# Antibody Fv variants against a DUF2750 domain-containing protein

Target, a DUF2750 domain-containing protein from Aeromonadaceae: MTDHTELHIPEKFITEVKDSGVLWGLQVEDEWVVCDSSDDDAVDVMPLWSSERAAKLLCCDEWKDYEPAAIPLDEFYDEWVNELHADGVLIGVEWDETLSGAEVEVMDFARALSHFE

Starting Fv, with each chain numbered sequentially: VH: QVQLVQSGAEVKKPGASVKVSCKGSGYQFKYYRIHWVRQAPGQRLEWIGEIGPYNDKTKYNQKFKGRVTLTVDISASTAYMELSSLRSEDTAVYYCARVFRLIYNVLLDIWGQGTLVTVSS VL: DVVMTQSPLSLPVTPGEPASISCRSSQSLLRSNGKDALNWYLQKPGQSPQLLIYGASNRFSGVPDRFSGSGSGTDFTLKISRVEAEDVGVYYCMQLFKRPWTFGQGTKVEIK

Backbone model:
């Protein structure tokens, strides 16, 4: 099954992103934060949050120099999806302070957020 | 349509200041950094600095330190570059450019039309 | 500062023939993630620069496939497989590895 519930994408995440039109990641010195997959350390995961506040909660301890950075949703569809897919980068969905959580394929993630309106 | 529209040409005397505006439209202005680049006649492009409208963070080319100030007015979707203590070698076309930063790449994907600043005595 | 050096600085071409532009950096542009921080721009006469290639080899949206980029580390090449009249202008490489960002001198491509 491939719906967003099976992909561990919370309904609240989807609603908030569609309402704001923005995804949030983390940056340090203008570099996007990317993590190893919990299942395969050769696979990169880009963690994304539904709000600046959610991302900001992780900016402490060893990540204190990180800052939230916005990705407008239309640019995500137009530019990000293709590059992330080509590089095999997964999406980390709404991770908490353990810096781990759901990891989904970018095409499935984009499909769950994107509806042809 | 996504575009950056800059203010018109300026003629200045040495020692004066100039402030160039750059208005973004067709996209969510506050979420993209704006870079400033200039090109003196017959010369290569030269990076001046950048500003993030959302966090108001600036970075400057050290060559211009103390003479350049970058600011934004989010409510007007406009970025500004002010260059002070102008010299004749500051005569150039000044461009603003939007930065689109992908996970591994940085793209200056949309450029303004340029603003000619002429410094002559 | 990272110094970017292009060659040739002037490149007269016959329409339909290939063109090749070299860009060399004073230090490696290869990041720890295996990607090179090198972009190519075209400035057509009377226009602002436009992005052609990013990350040394990736064509930007809408750029014809006759443009290709290659190279890594300190040596990079932009190729135009068959030059067209609309391709005239000045080509710049730009490094985005280390601030201040710097450009090459430019290579003026013109029809002979």
């Amino acid at each position: 099954m491939t719906d967003h519930t099976e992909l561990h994408i919370p309904e609240k995440f989807i609603t908030e992103v569609k309402d704001s039109g923005v995804l949030w990641g983390l940056q340090v010195e203008d570099e996007w934060v990317v993590c190893d997959s919990s299942d395969d350390d050769a696979v990169d995961v880009m963690p994304l949050w539904s709000s600046e506040r959610a991302a900001k909660l992780l900016c402490c301890d060893e990540w204190k120099d990180y800052e939230p950075a916005a990705i407008p949703l239309d640019e995500f569809y137009d530019e990000w999806v293709n590059e992330l897919h080509a590089d095999g980068v997964l999406i980390g969905v709404e991770w908490d302070e353990t810096l781990s959580g759901a990891e989904v394929e970018v095409m499935d993630f984009a499909r769950a957020l994107s509806h042809f309106e | 349509q996504v575009q950056l529209v800059q203010s018109g040409a300026e003629v200045k005397k040495p020692g004066a200041s100039v402030k160039v505006s750059c208005k973004g439209s067709g996209y969510q202005f506050k979420y993209y950094r704006i870079h400033w680049v200039r090109q003196a006649p017959g010369q290569r492009l030269e990076w001046i600095g950048e500003i993030g409208p959302y966090n108001d963070k600036t970075k400057y080319n050290q060559k211009f330190k103390g003479r350049v100030t970058l600011t934004v007015d989010i409510s007007a979707s406009t970025a500004y570059m002010e260059l002070s203590s102008l010299r004749s070698e500051d005569t150039a076309v000044y461009y603003c450019a939007r930065v689109f930063r992908l996970i591994y790449n940085v793209l200056l994907d949309i450029w303004g039309q340029g603003t000619l600043v002429t410094v002559s005595s | 500062d990272v110094v970017m050096t292009q060659s040739p600085l002037s490149l007269p071409v016959t329409p339909g023939e290939p063109a090749s532009i070299s860009c060399r950096s004073s230090q490696s542009l290869l990041r720890s993630n295996g990607k090179d921080a090198l972009n190519w721009y075209l400035q057509k006469p009377g226009q602002s620069p436009q992005l052609l290639i990013y990350g040394a080899s990736n064509r930007f949206s809408g750029v014809p496939d006759r443009f290709s980029g290659s190279g890594s580390g300190t040596d990079f090449t932009l190729k135009i497989s068959r030059v067209e009249a609309e391709d005239v202008g000045v080509y710049y490489c730009m490094q985005l590895f280390k601030r201040p960002w710097t450009f090459g001198q430019g290579t003026k491509v013109e029809i002979k």

All structures here are predicted, and every binding outcome is computed from them rather than measured.

## The heavy-chain loops

Is it correct to say that heavy-chain Ile103Ala/Tyr104Ile outperforms the starting Fv, our first template?

No, it is predicted to underperform badly, and the template stays. In CDR-H3, Ile103 rests against target Val34, Met46 and Leu84, while Tyr104 hydrogen-bonds to target Asp44 and touches Asp87. The variant cannot be placed reliably. Alanine probably leaves the hydrophobic patch underfilled, and isoleucine lacks tyrosine's hydroxyl, but the two effects cannot be separated.

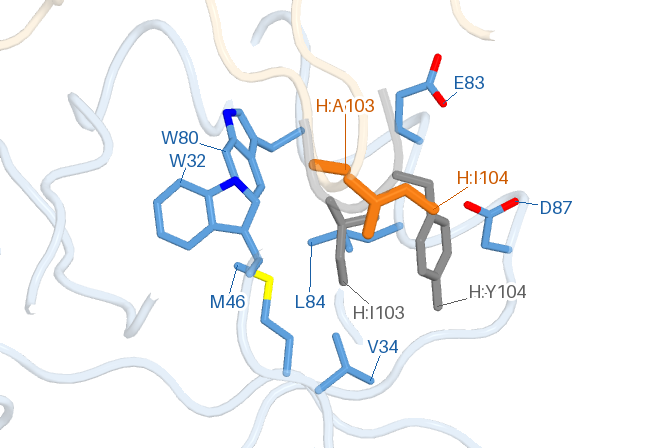
Heavy-chain Ile103Ala/Tyr104Ile, with old side chains in gray, new ones in orange and target residues, including Val34, Met46, Leu84 and Asp87, in blue. In every panel, a dashed line is a polar contact in that particular model; a bond that most other predictions lack is treated as absent in the text.

Does heavy-chain Tyr54Arg bring about stronger binding than the template's?

No, predicted binding weakens sharply, and the mutation is dropped. Tyr54, in CDR-H2, lies against target Trp24 and Glu52 and hydrogen-bonds to the latter. Arginine could in principle pair with that glutamate, but no dependable complex emerges. In this template, it apparently cannot make up for the tyrosine.

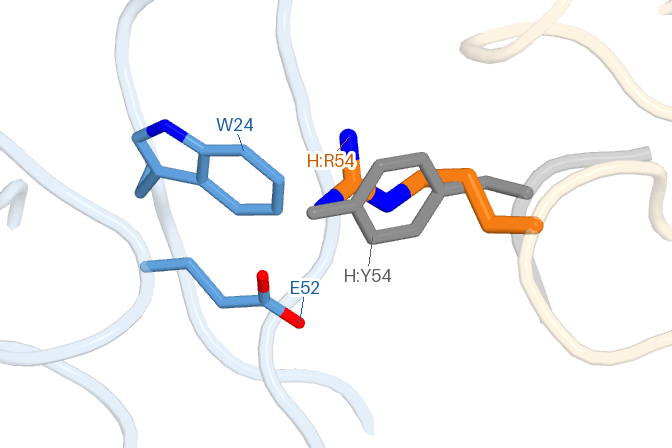
Heavy-chain Tyr54Arg, overlaid on the template's pose, beside target Trp24 and Glu52.

Can heavy-chain Arg98Asn out-bind the template?

No, it falls far short in the prediction and is set aside. Arg98, at the base of CDR-H3, has no steady target contact, and the variant's placement is uncertain, so contacts do not explain the loss. The arginine may support the loop's shape or supply useful charge near an acidic target.

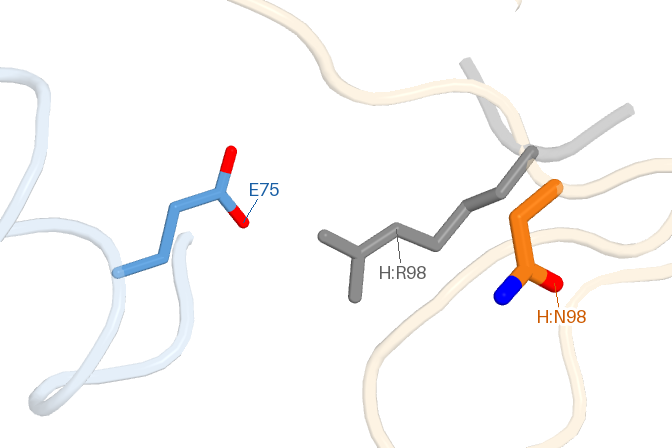
Heavy-chain Arg98Asn with target Glu75.

What does heavy-chain Tyr31Arg/Tyr32Phe do to recognition of the target?

Predicted recognition suffers, so the template stands. In CDR-H1, Tyr31 covers Val22, Trp24, Ala70 and Pro72 on the target's strands, and Tyr32 meets target Pro72 and Glu75. The variant has no trustworthy pose. A charged residue at heavy-chain position 31 may suit that nonpolar surface poorly, though losing the neighbouring hydroxyl could also matter.

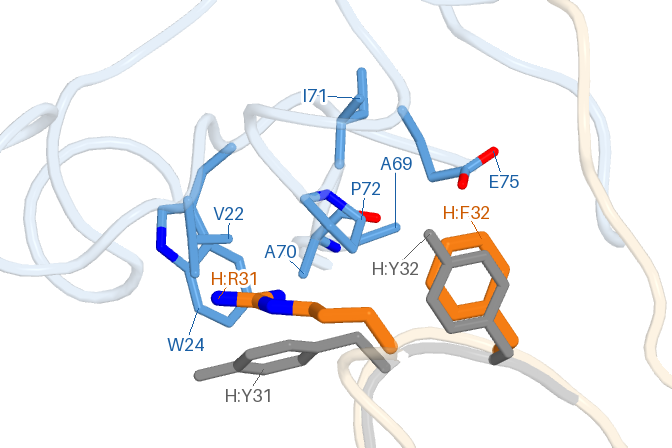
Heavy-chain Tyr31Arg/Tyr32Phe, overlaid on the template's pose, near target Val22, Trp24, Ala70, Pro72 and Glu75.

Would it be fair to say that heavy-chain Tyr31Arg/Arg33His outperforms the template?

No, it is predicted to underperform by a wide margin and is discarded. The Tyr31 ring again leaves the target's nonpolar patch, while Arg33, also in CDR-H1, has no steady contact to lose. No reliable complex results. Both pairs containing Tyr31Arg fare poorly, which casts suspicion on it without isolating it.

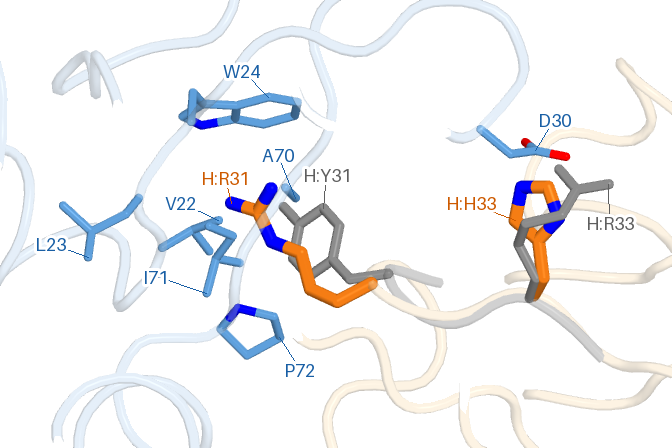
Heavy-chain Tyr31Arg/Arg33His, overlaid on the template's pose, near target Val22, Trp24, Asp30, Ala70 and Pro72.

Does heavy-chain Arg98Lys/Tyr104Asp strengthen binding relative to the template?

No, modelled binding is far weaker, and neither mutation is kept. Lysine preserves the charge of Arg98, which has no steady target partner. Aspartate, however, puts a negative charge where Tyr104 meets target Asp44 and Asp87. Repulsion is plausible, although the variant's pose is unresolved and the lysine may contribute.

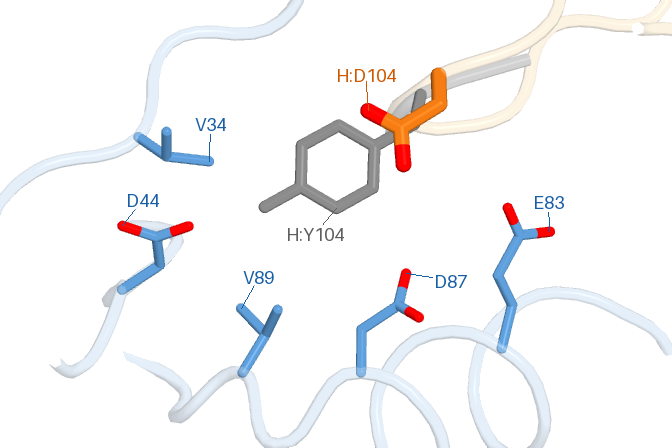
Heavy-chain Tyr104Asp near target Asp44, Glu83 and Asp87.

Can heavy-chain Arg33Glu/Phe100Lys out-bind the template?

Yes, by a large predicted margin, and it becomes the new template. In CDR-H3, Phe100 presses an uncharged ring against the target's helical Glu75 and Glu79, whereas Lys100 forms salt bridges with both. Heavy-chain position 33 makes no steady contact before or after.

Elsewhere, heavy-chain Tyr104 gains a hydrogen bond to target Asp87, and target Asp30 loses both an unfavorable approach to heavy-chain Glu50 and a salt bridge to heavy-chain Lys59. Better charge matching is a likely explanation, but the credit belongs to the pair.

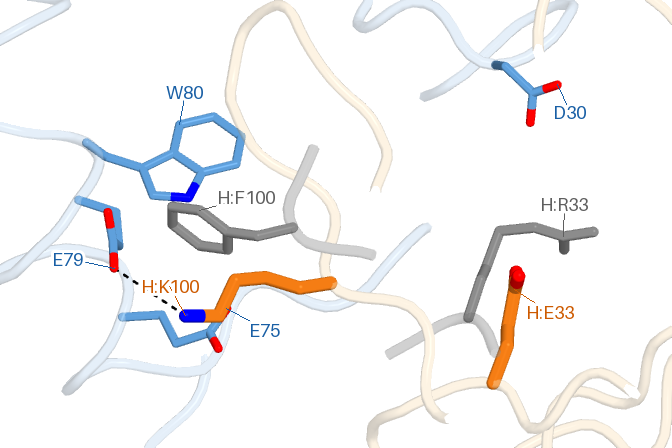
Heavy-chain Arg33Glu/Phe100Lys with target Asp30, Glu75, Glu79 and Trp80.

How does heavy-chain Tyr54Arg affect recognition in this new template?

Predicted recognition looks essentially the same, so tyrosine stays. Arginine keeps the contact with target Trp24 and replaces packing against Glu52 with a salt bridge. Other contacts come and go, with heavy-chain Lys100 losing its bridge to target Glu75. A mutation that is very costly in the starting Fv is tolerated here, perhaps because the rest of the interface is more secure.

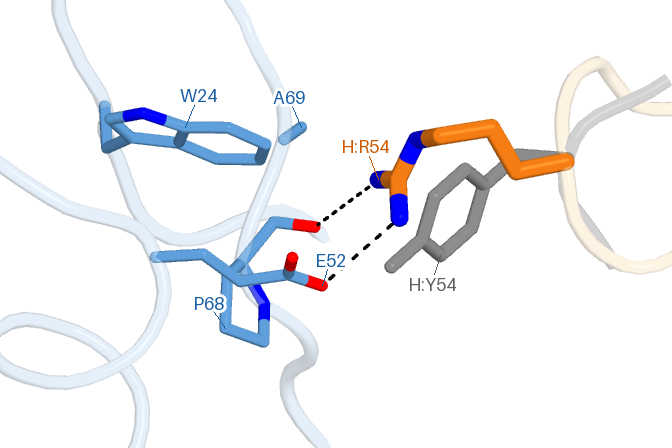
Heavy-chain Tyr54Arg beside target Trp24 and Glu52, with the template overlaid on the variant's pose.

## The CDR-H3 tip and CDR-H2

Is it correct to say that heavy-chain Ile103Phe outperforms the template?

Yes, it is predicted to bind better and takes over as the template. Ile103 touches target Trp32, Met46, Trp80, Glu83 and Leu84. Phenylalanine keeps Met46, Trp80 and Leu84 and trades the others for Val34 and Val89. The larger ring probably fills this hydrophobic pocket more fully, and the gain comes despite the loss of the bridge between heavy-chain Lys100 and target Glu75.

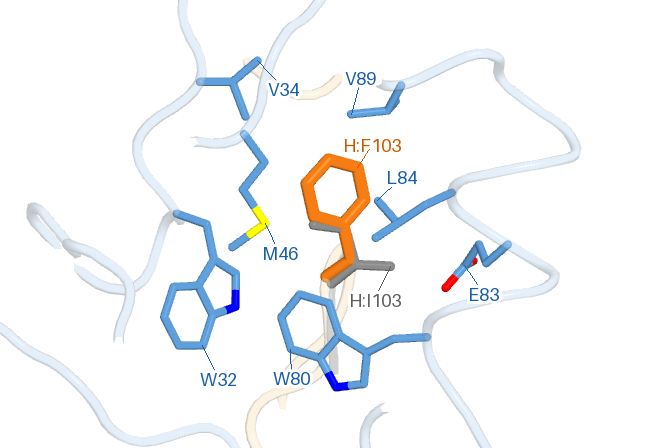
Heavy-chain Ile103Phe among target Val34, Met46, Trp80, Leu84 and Val89.

Does heavy-chain Gly52Glu bring about stronger binding?

No, computed binding matches the template's, and glycine remains. Neither residue at this CDR-H2 position makes steady contact with the target. A few contacts shift elsewhere, but the added acid seems too distant to help or hurt.

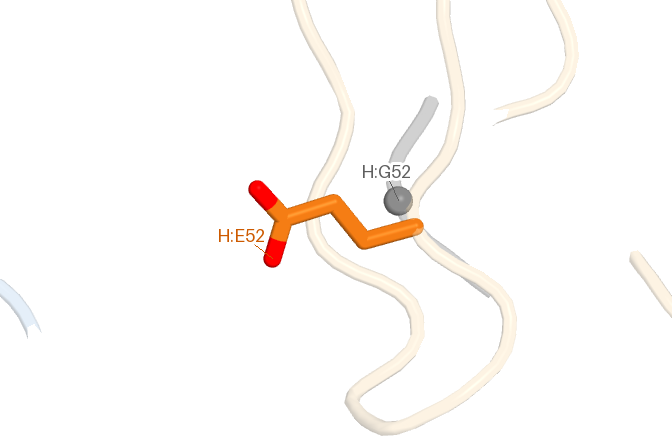
Heavy-chain Gly52Glu, with no target residue near enough to draw.

## The acidic loop and helical face

Can heavy-chain Arg101Glu with light-chain Arg31Leu out-bind the template?

No, the pair is predicted to fall far short and is rejected. Heavy-chain Arg101, in CDR-H3, forms a salt bridge with target Asp30, and light-chain Arg31, in CDR-L1, lies against target Glu31. The variant finds no convincing pose. Reversing one positive charge and removing another probably spoils the match to this acidic loop, though each mutation's share is unknown.

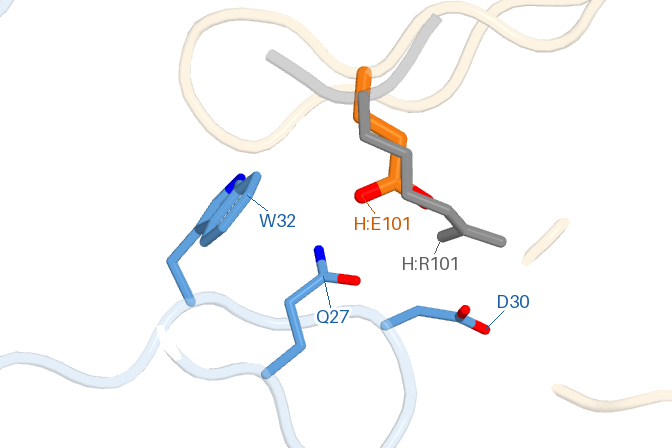
Heavy-chain Arg101Glu, overlaid on the template's pose, near target Gln27, Asp30 and Trp32.

What is the effect of heavy-chain Tyr32Arg on recognition?

Modelled recognition is about the same, and the template is unchanged. Tyr32 touches target Pro72 and hydrogen-bonds to Glu75. Arginine gives up the proline contact and forms a salt bridge with Glu75, which also regains its bridge to heavy-chain Lys100. The added charge pairing appears to balance the lost packing.

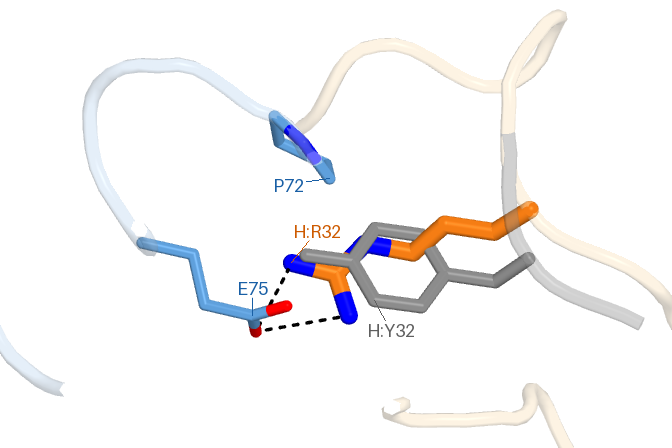
Heavy-chain Tyr32Arg beside target Pro72 and Glu75.

Is it accurate to say that heavy-chain Lys100Arg/Leu102Gly outperforms the template?

No, it underperforms in the prediction and is not carried forward. Arg100 keeps lysine's bridge to target Glu79 and adds one to Asp78. Leu102 lies along target Glu75 and Glu79 and hydrogen-bonds through its backbone to Trp32, whereas glycine only grazes the surface. Lost packing and a floppier CDR-H3 may outweigh the extra bridge, but neither mutation is tested alone.

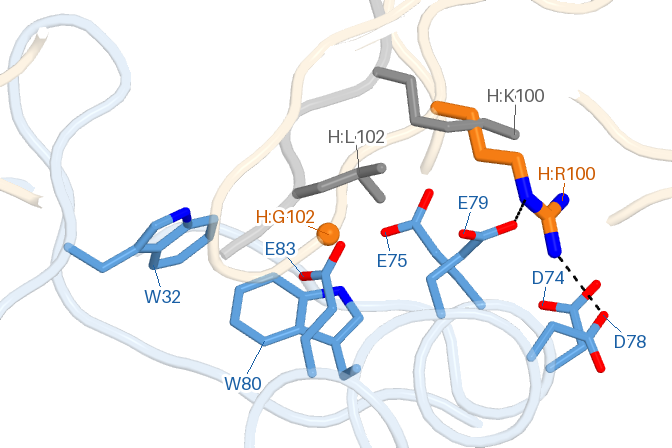
Heavy-chain Lys100Arg/Leu102Gly with target Trp32, Glu75, Asp78, Glu79 and Trp80.

## CDR-L1 and the heavy-chain aromatics

Does light-chain Ser32Tyr give stronger binding than the template's?

No, predicted binding is on par, so serine stays. This CDR-L1 serine hydrogen-bonds to target Glu31 through both backbone and side chain. Tyrosine keeps only the backbone bond, suggesting that the side-chain bond contributes little.

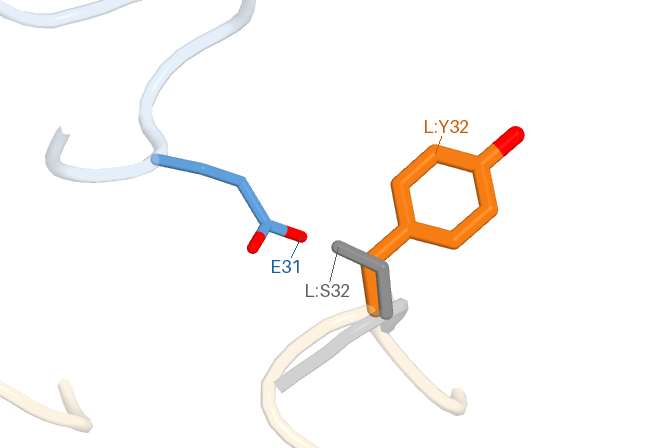
Light-chain Ser32Tyr beside target Glu31.

Can heavy-chain Tyr54Phe/Phe103Leu out-bind the template?

No, it is predicted to fall short, and the template holds. Phe54 still touches target Trp24 but loses tyrosine's contact with Glu52. Leu103 keeps target Val34 and Trp80 and gains Trp32 and a backbone hydrogen bond to Glu83, yet no longer reaches Met46, Leu84 or Val89. Poorer pocket filling would agree with the other variants at this position, though the missing hydroxyl may share the blame.

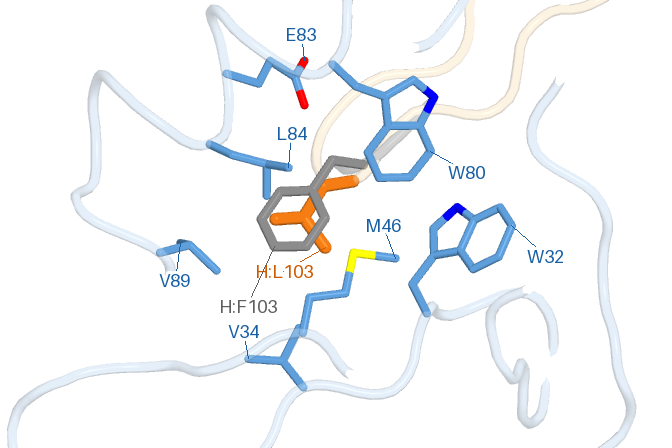
Heavy-chain Phe103Leu among target Trp32, Val34, Met46, Trp80, Leu84 and Val89.

## The whole interface

Which design ranks highest?

It carries heavy-chain Arg33Glu/Phe100Lys/Ile103Phe with an unchanged light chain. Its interface is modelled with confidence, and its predicted binding is far better than the starting Fv's.

Its sequence is: VH: QVQLVQSGAEVKKPGASVKVSCKGSGYQFKYYEIHWVRQAPGQRLEWIGEIGPYNDKTKYNQKFKGRVTLTVDISASTAYMELSSLRSEDTAVYYCARVKRLFYNVLLDIWGQGTLVTVSS VL: DVVMTQSPLSLPVTPGEPASISCRSSQSLLRSNGKDALNWYLQKPGQSPQLLIYGASNRFSGVPDRFSGSGSGTDFTLKISRVEAEDVGVYYCMQLFKRPWTFGQGTKVEIK

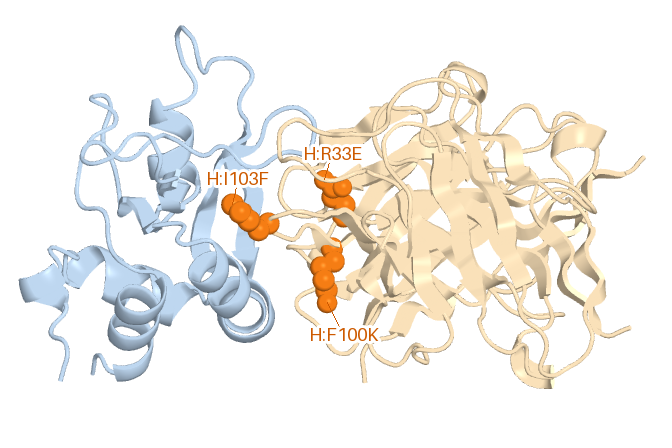
The final complex, with the target in pale blue, the binder in pale orange and the heavy-chain Arg33Glu/Phe100Lys/Ile103Phe side chains as orange spheres.

What does this target want from a binder?

The predictions favor a large hydrophobic anchor flanked by positive charge. Heavy-chain Phe103 is that anchor, in the pocket formed by target Val34, Met46, Trp80, Leu84 and Val89. Heavy-chain Lys100, introduced together with Glu33, faces the target's helical Glu75 and Glu79. Heavy-chain Arg101 and light-chain Arg31 and Arg99 meet the target loop bearing Asp30 and Glu31.

They also favor keeping heavy-chain Tyr31 on the nonpolar strands, Leu102 along the helical face and Tyr104 as a hydrogen-bond donor to target Asp87. Heavy-chain Arg98 is worth retaining despite having no steady contact. There is more freedom at heavy-chain positions 32 and 52 and light-chain position 32, while heavy-chain Tyr54 tolerates arginine in only one of the backgrounds tried.

The predictions argue against shrinking the CDR-H3 tip, placing acids at heavy-chain positions 101 or 104, and giving up packing merely to add a salt bridge.